# Tuning a minibinder against a histidine kinase sensor

The target is a Desulfocurvibacter africanus protein annotated as a transcriptional regulator and histidine kinase sensor.

Target sequence: MILTDIMPVDGWRKLEEELHAFSHMNSCVFDSQGRRITDYANWGNKLCPRIKSNPQGLQAICACANQVIARHAEQRQDAVLEECDAGFAKLVVPVIREGQFLGVVGCCGLLLDGSHIESDYVSRVTGLPVTEIEDLAVSIPAISRQRAHEIIAFIQKRLTAL

Starting minibinder: MSELEELLAEERRFLRSFDIMTEFYREQIERLTRAIASSYSRERGERLAYLKAKFRRRAEDRRFIRESFSPRRRRLSQ

Backbone model:
Amino acid sequence: MILTDIMPVDGWRKLEEELHAFSHMNSCVFDSQGRRITDYANWGNKLCPRIKSNPQGLQAICACANQVIARHAEQRQDAVLEECDAGFAKLVVPVIREGQFLGVVGCCGLLLDGSHIESDYVSRVTGLPVTEIEDLAVSIPAISRQRAHEIIAFIQKRLTAL
Amino acid sequence: MSELEELLAEERRFLRSFDIMTEFYREQIERLTRAIASSYSRERGERLAYLKAKFRRRAEDRRFIRESFSPRRRRLSQ
């Protein structure tokens, strides 16, 4: 069984749109091999687009963290809330059917209370000046742990209805 | 550039990304180790130890991903 056995790609894209509207975070769906199945993109902040437009940034920050958190969600058979290497909150809910891990639905791109952007690391990977990264980081919205759990519950409810 | 050459270039970029991450986390762990040793309060020392443990765990998770590397699996998000 694969994600498109549950619903077409367009259904998953609409879920990403709903999730972005509800959460104000970057939203995403990945299959069991860690590949995106949609072309949807909508940003919760100004820094993530700058990181992802750089091949090194996409790889060292976004792709790496996505693989790690998906592995943790598969192992736990449950939602996971972590941080990417740049310091953004990242959450995923595993899609499981008949005991089979099919992929994850998740969000990222806001800051948990008490977190900060790892400006030095982002600068090393992307070549952007630290001052520019810090300027882009000023406008990143915060998210509470309570709100993050509400978003997880939102995703879980949508997945249960499928 | 041939399809094989493109895959090898992507592999080199992927591995270089992990080298950058490894160096960064090693440096942070060293800085935190020194800061803990010179900590003037128990509360500050415990907070720094928490951050050090967090960075160690991240480095371990990334090392696992690097050791499990497959060209087919590196086609990831976004």

All structures and effects on binding described here are computed, not measured.

## The polar middle of the helices

The first trial is Q28N, which shortens Gln28, a residue on the binder's first helix with no steady target contact. The swap is predicted to weaken binding. The variant cannot be placed reliably on the target, so contacts offer no explanation. The starting design remains the parent sequence, the one on which new swaps are made.

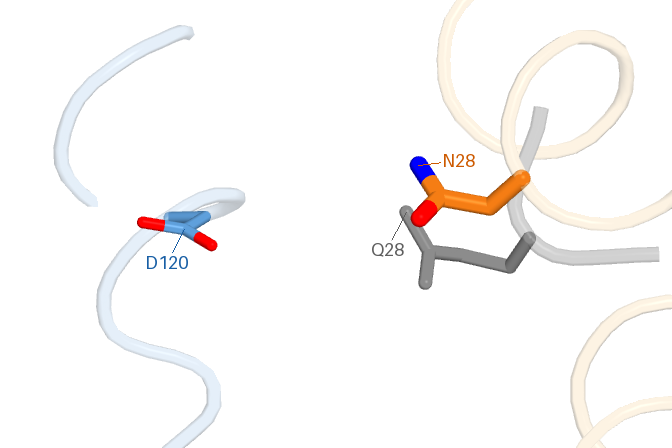
Q28N near target Asp120, with the old side chain in gray, the new one in orange and target residues in blue. These views use one predicted model apiece and draw its polar contacts as dashes; the text follows the consensus of the predictions, so the two can differ.

R62N+Q78N changes Arg62 on the second helix, which rests against target Cys64 and forms a salt bridge with Asp85, and the binder's terminal Gln78, which has no regular partner. Together they are expected to reduce affinity sharply. No dependable bound structure emerges. Losing the charge pair is a plausible cause, though this trial cannot separate the swaps.

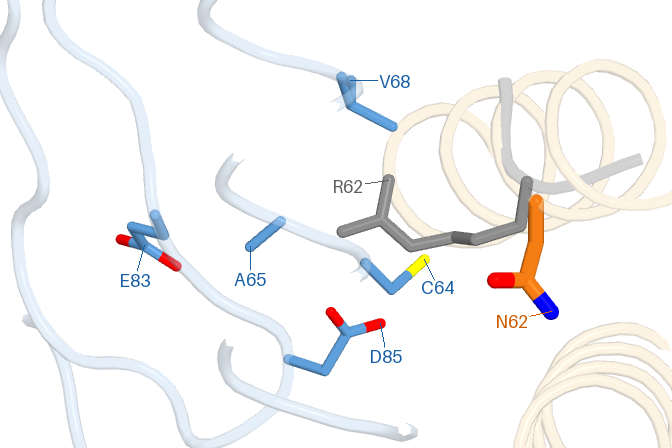
R62N overlaid on the parent's pose, near target Cys64, Val68, Glu83 and Asp85.

R62G alone removes the side chain that meets target Cys64 and Asp85. Predicted binding is again much weaker, and the binder's placement is uncertain. Neither asparagine nor glycine offers arginine's reach or charge, which probably explains both results; glycine may also loosen the helix. Arg62 stays.

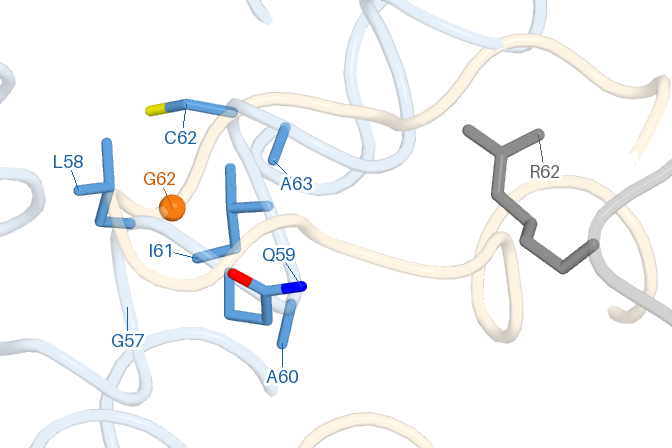
R62G overlaid on the parent's pose, beside the target stretch from Gly57 to Ala63.

## The inward face of the first helix

Binder Ser17 hydrogen-bonds to target Gln56 and touches Ala60. The swap here, S17N, is expected to enhance affinity, and it enters the parent sequence. Asn17 lies against target Ala60 and Cys64, and the binder shifts: its Phe14 gains Ala63, Cys64 and Gln67, while links to target Gln56, Glu83 and His72 drop away. The benefit may come from this overall reseating more than from any single contact.

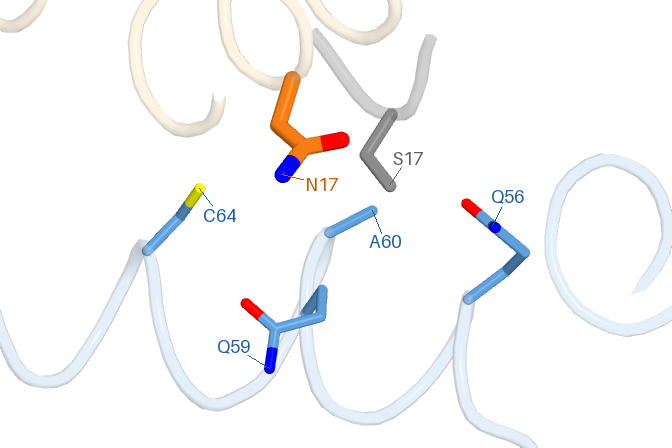
S17N among target Gln56, Gln59, Ala60 and Cys64.

One turn along, M21A trims a methionine that touches target Cys64, Asp85 and Tyr121. This is predicted to strengthen binding and is carried forward. Ala21 still meets Asp85 and Tyr121, and binder Ile20 now reaches Tyr121 too. A small side chain probably lets the helix settle more comfortably here, and alanine is also a good helix former.

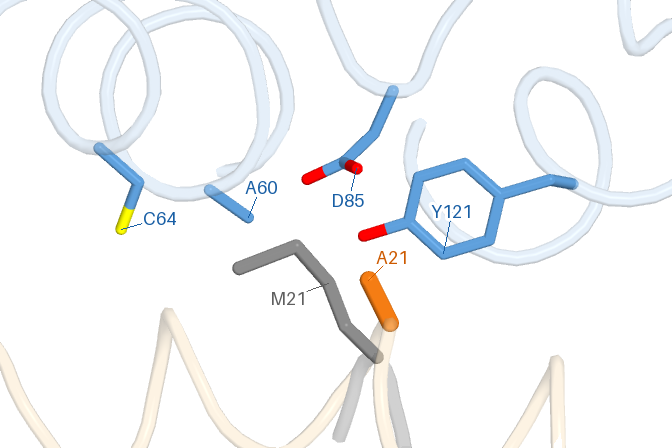
M21A with target Ala60, Cys64, Asp85 and Tyr121.

E27D+K54R preserves both charges. Binder Glu27 forms a salt bridge with target Arg124, while Lys54 only grazes Glu83, Cys84 and Asp85. The pair is expected to reduce affinity greatly and is dropped. Arg54 gains a hydrogen bond to the Glu83 backbone and a salt bridge to Asp85, but Asp27 loses Arg124. Aspartate may simply be too short, although Arg54 could share the blame.

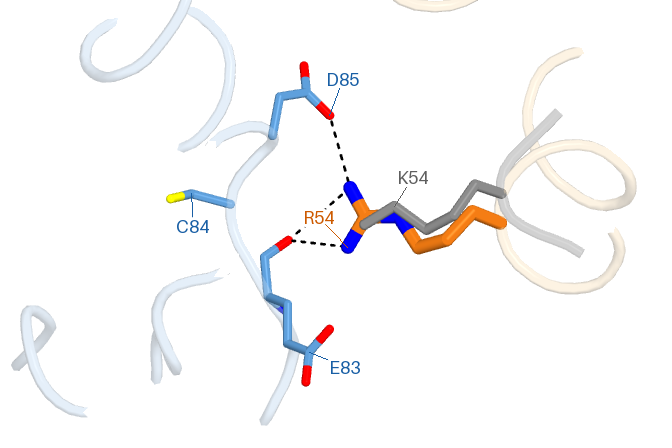
K54R beside target Glu83, Cys84 and Asp85.

The next trial, F24V, replaces a ring that lies across target Asp120, Tyr121 and Arg124. The prediction is much weaker binding, so Phe24 stays. Val24 merely brushes Tyr121. This patch seems to need a broad, flat surface that a short, branched side chain cannot supply.

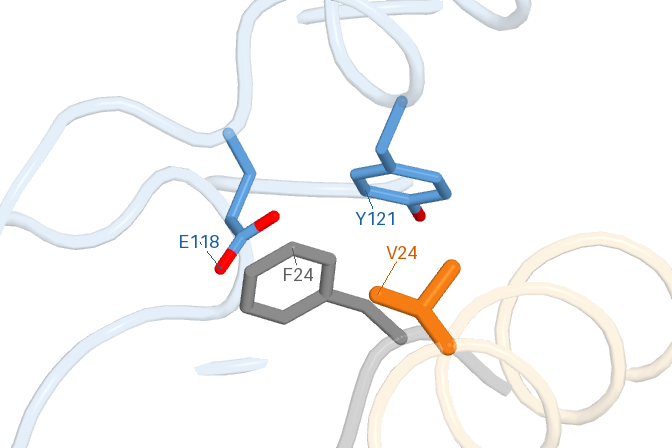
F24V near target Glu118 and Tyr121, with the parent binder overlaid on the new pose.

R31Q neutralizes binder Arg31, which has no lasting contact with the target. It is predicted to weaken binding substantially and is not kept. Gln31 finds no partner either. Elsewhere, hydrogen bonds to target Gln56 and Glu83 appear, while binder Ile20 leaves Tyr121 and Ala21 leaves Asp85. These changes do not clearly explain so large an effect; longer-range attraction to the target's acidic residues might contribute.

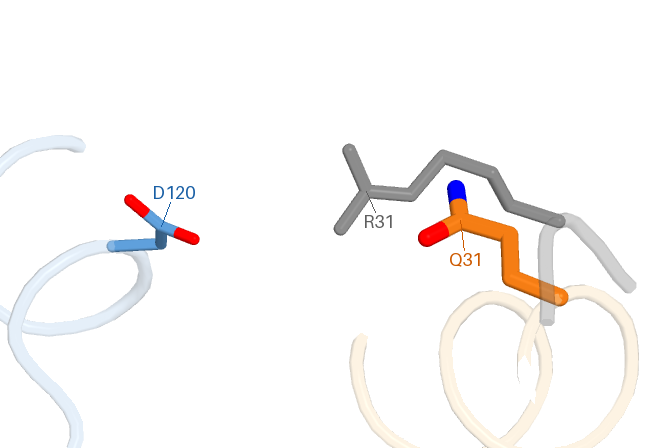
R31Q near target Asp120.

In F14H+E27S, the outgoing phenylalanine sits against target Ala63, Cys64 and Gln67, and the glutamate pairs with Arg124. Affinity is expected to fall, leaving the parent sequence unchanged. His14 holds only Gln67, now with a hydrogen bond, and Ser27 has no steady partner. The missing salt bridge is again a suspect, but its effect is not isolated.

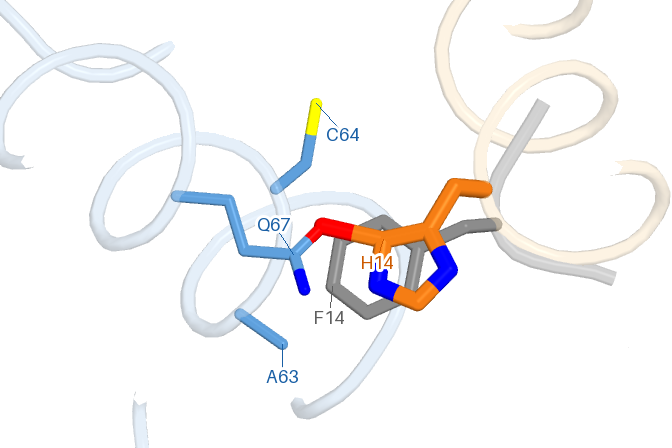
F14H with target Ala63, Cys64 and Gln67.

N17H+E27D alters binder Asn17, which in the current parent touches target Gln59 and Ala60, along with Glu27, the partner of Arg124. The combination is predicted to weaken binding and is set aside. His17 keeps both contacts and adds Cys64, whereas Asp27 again falls short of Arg124. That recurring loss suggests glutamate's length matters as well as its charge.

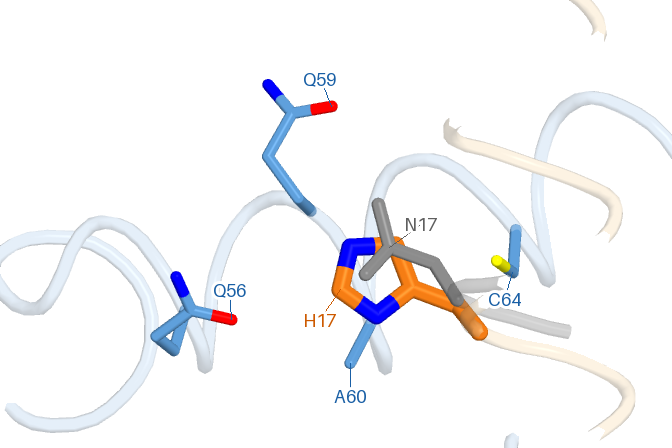
N17H among target Gln56, Gln59, Ala60 and Cys64.

A21L puts a larger hydrophobic group where binder Ala21 meets target Asp85 and Tyr121. The swap is expected to reduce affinity, so alanine remains. Leu21 touches the same two residues, but binder Ile20 loses Tyr121. With both leucine and methionine trailing alanine, space at this position appears limited.

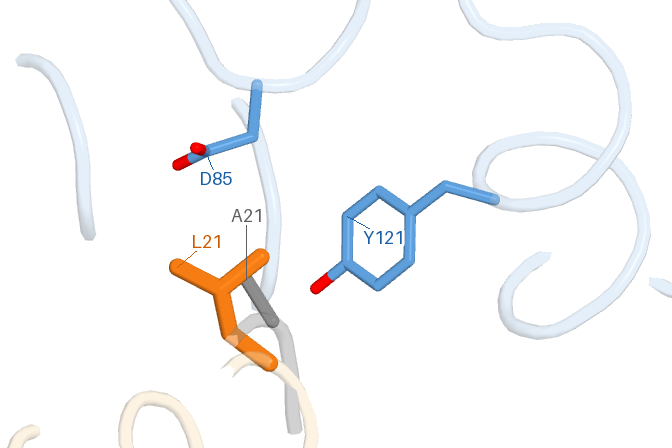
A21L beside target Asp85 and Tyr121.

## The target's acidic patch

Y50H+R58I changes two residues on the second helix: Tyr50, hydrogen-bonded to target Glu83, and Arg58, now salt-bridged to Asp85. The pair is predicted to strengthen binding, and both swaps join the parent sequence. His50 rests against target His116 and hydrogen-bonds to Glu118, while Ile58 only skims Asp85.

Nearby, binder Tyr25 moves its hydrogen bond from Asp85 to Glu118 and gains Tyr121, and binder Lys54 also meets Glu118. This new network plausibly outweighs the lost contacts, including that of binder Ile20 with Tyr121, though neither swap can take the credit alone.

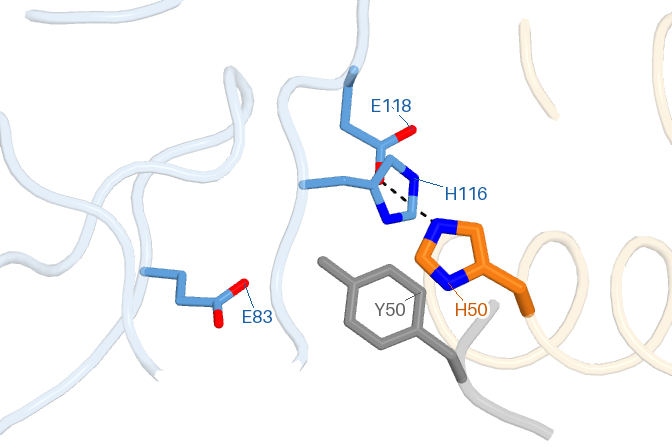
Y50H with target Glu83, His116 and Glu118.

N17D+Y25W replaces the asparagine beside target Ala60 and the tyrosine that engages Glu118 and Tyr121. Reduced affinity is expected, and neither swap is retained. Asp17 hydrogen-bonds to Gln59 and touches Ala60 and Cys64. Trp25 keeps both neighbors but not the hydrogen bond, and binder His50 and Lys54 also let go of Glu118. Disrupting that network may cost more than new salt bridges elsewhere repay, although the added charge at position 17 could also matter.

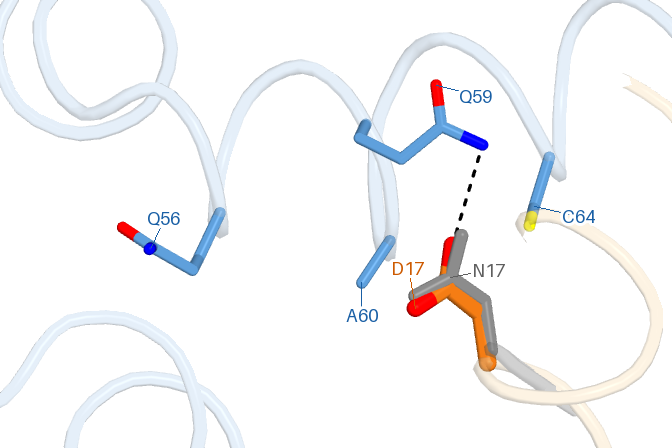
N17D among target Gln56, Gln59, Ala60 and Cys64.

## Along the target helix from Ala63 to Arg71

S68N enlarges binder Ser68, which leans on target Arg71. It is predicted to weaken binding, so serine stays. Despite its extra size, Asn68 makes only glancing contact with Arg71. The amide may fit this spot poorly, or be less suited to the binder's helix.

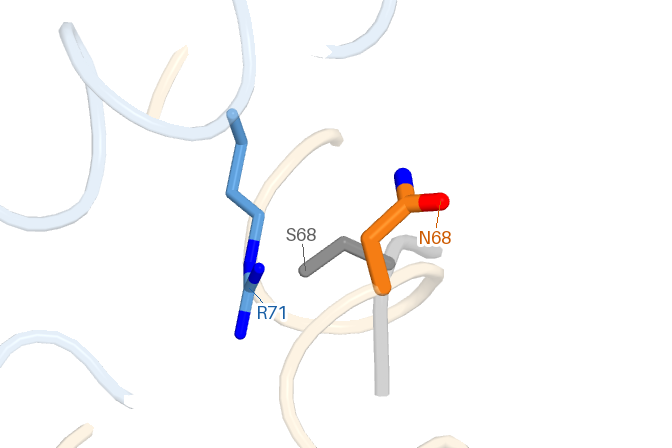
S68N beside target Arg71.

F14L exchanges the ring against target Ala63, Cys64 and Gln67 for an aliphatic side chain. Predicted affinity is about the same, and the parent sequence stands. Leu14 retains Cys64 and Gln67, and binder Glu10 adds a hydrogen bond to Gln67. An aromatic ring appears unnecessary here.

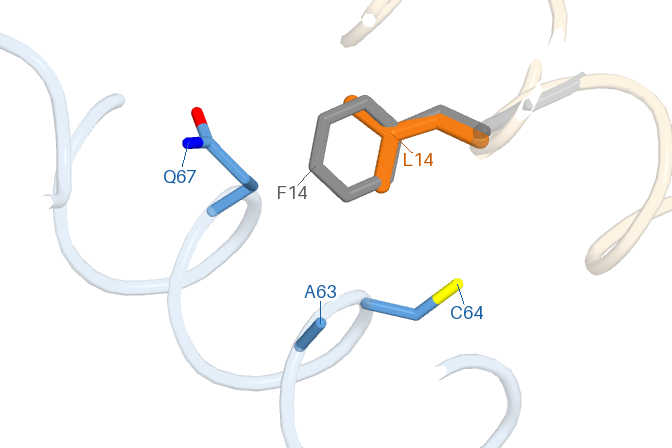
F14L with target Ala63, Cys64 and Gln67.

D61Q makes binder Asp61, which sits against target Val68, longer and neutral. The swap is expected to leave binding essentially unchanged and is not adopted. Gln61 still touches Val68, although binder Tyr25 loses its hydrogen bond to Glu118. The charge at position 61 seems dispensable, and that one hydrogen bond may not be decisive by itself.

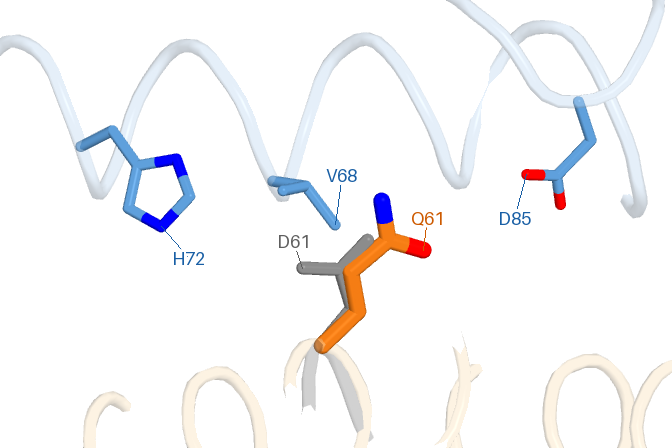
D61Q near target Val68, His72 and Asp85.

F14T puts a small polar residue where Phe14 covers target Ala63, Cys64 and Gln67. Little change in affinity is predicted, and Phe14 is kept. Thr14 scarcely reaches Gln67, but binder Asn17 and Ile20 pick up Gln59 and Gln56, and Ile65 takes over from Ser68 at target Arg71. Either these adjustments compensate, or the ring contributes less than its contacts suggest.

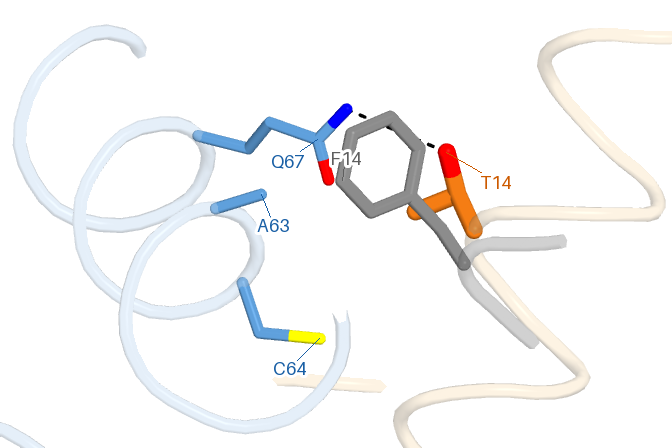
F14T with target Ala63, Cys64 and Gln67.

## The interface as a whole

The best design carries S17N+M21A+Y50H+R58I. It is predicted to bind much more strongly than the starting design, and its interface is modelled with confidence.

Final sequence: MSELEELLAEERRFLRNFDIATEFYREQIERLTRAIASSYSRERGERLAHLKAKFRRIAEDRRFIRESFSPRRRRLSQ

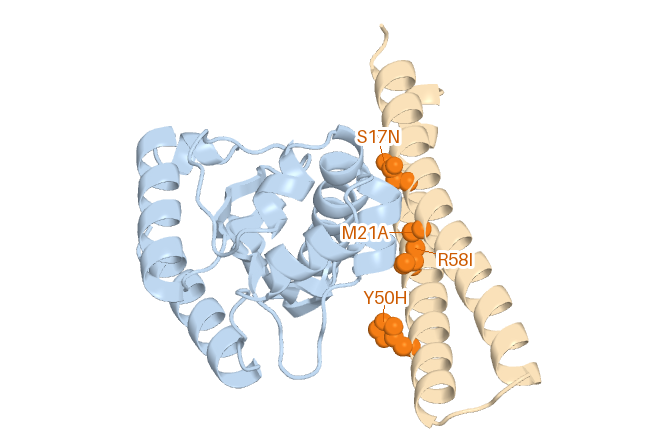
The final complex, with the target in pale blue, the binder in pale orange and side chains that differ from the start as orange spheres.

On the binder's first helix, the predictions favor a broad aromatic side chain at position 24 against target Asp120, Tyr121 and Arg124, a small one at 21, and asparagine over serine at 17, beside target Ala60. They also appear to favor Glu27, long enough to reach target Arg124, and Tyr25 and His50 hydrogen-bonding to target Glu118, with Ile58 accompanying His50. The evidence for those four comes only from paired swaps.

On the second helix, Arg47 and Arg57 form modelled salt bridges with target Asp120 and Glu82. Hydrophobic Phe64 and Ile65, with Phe18 from the first helix, cover the target helix between Cys64 and Gln75. No trial tests these five positions. Serine is preferred to asparagine at 68, while 14 tolerates leucine or threonine and 61 accepts glutamine.

The predictions argue against adding bulk at 21, shrinking 24 or shortening 27. They also favor keeping Gln28, Arg31 and Arg62, even though none has a steady target contact in the final model: a residue without a visible partner is not necessarily free to change.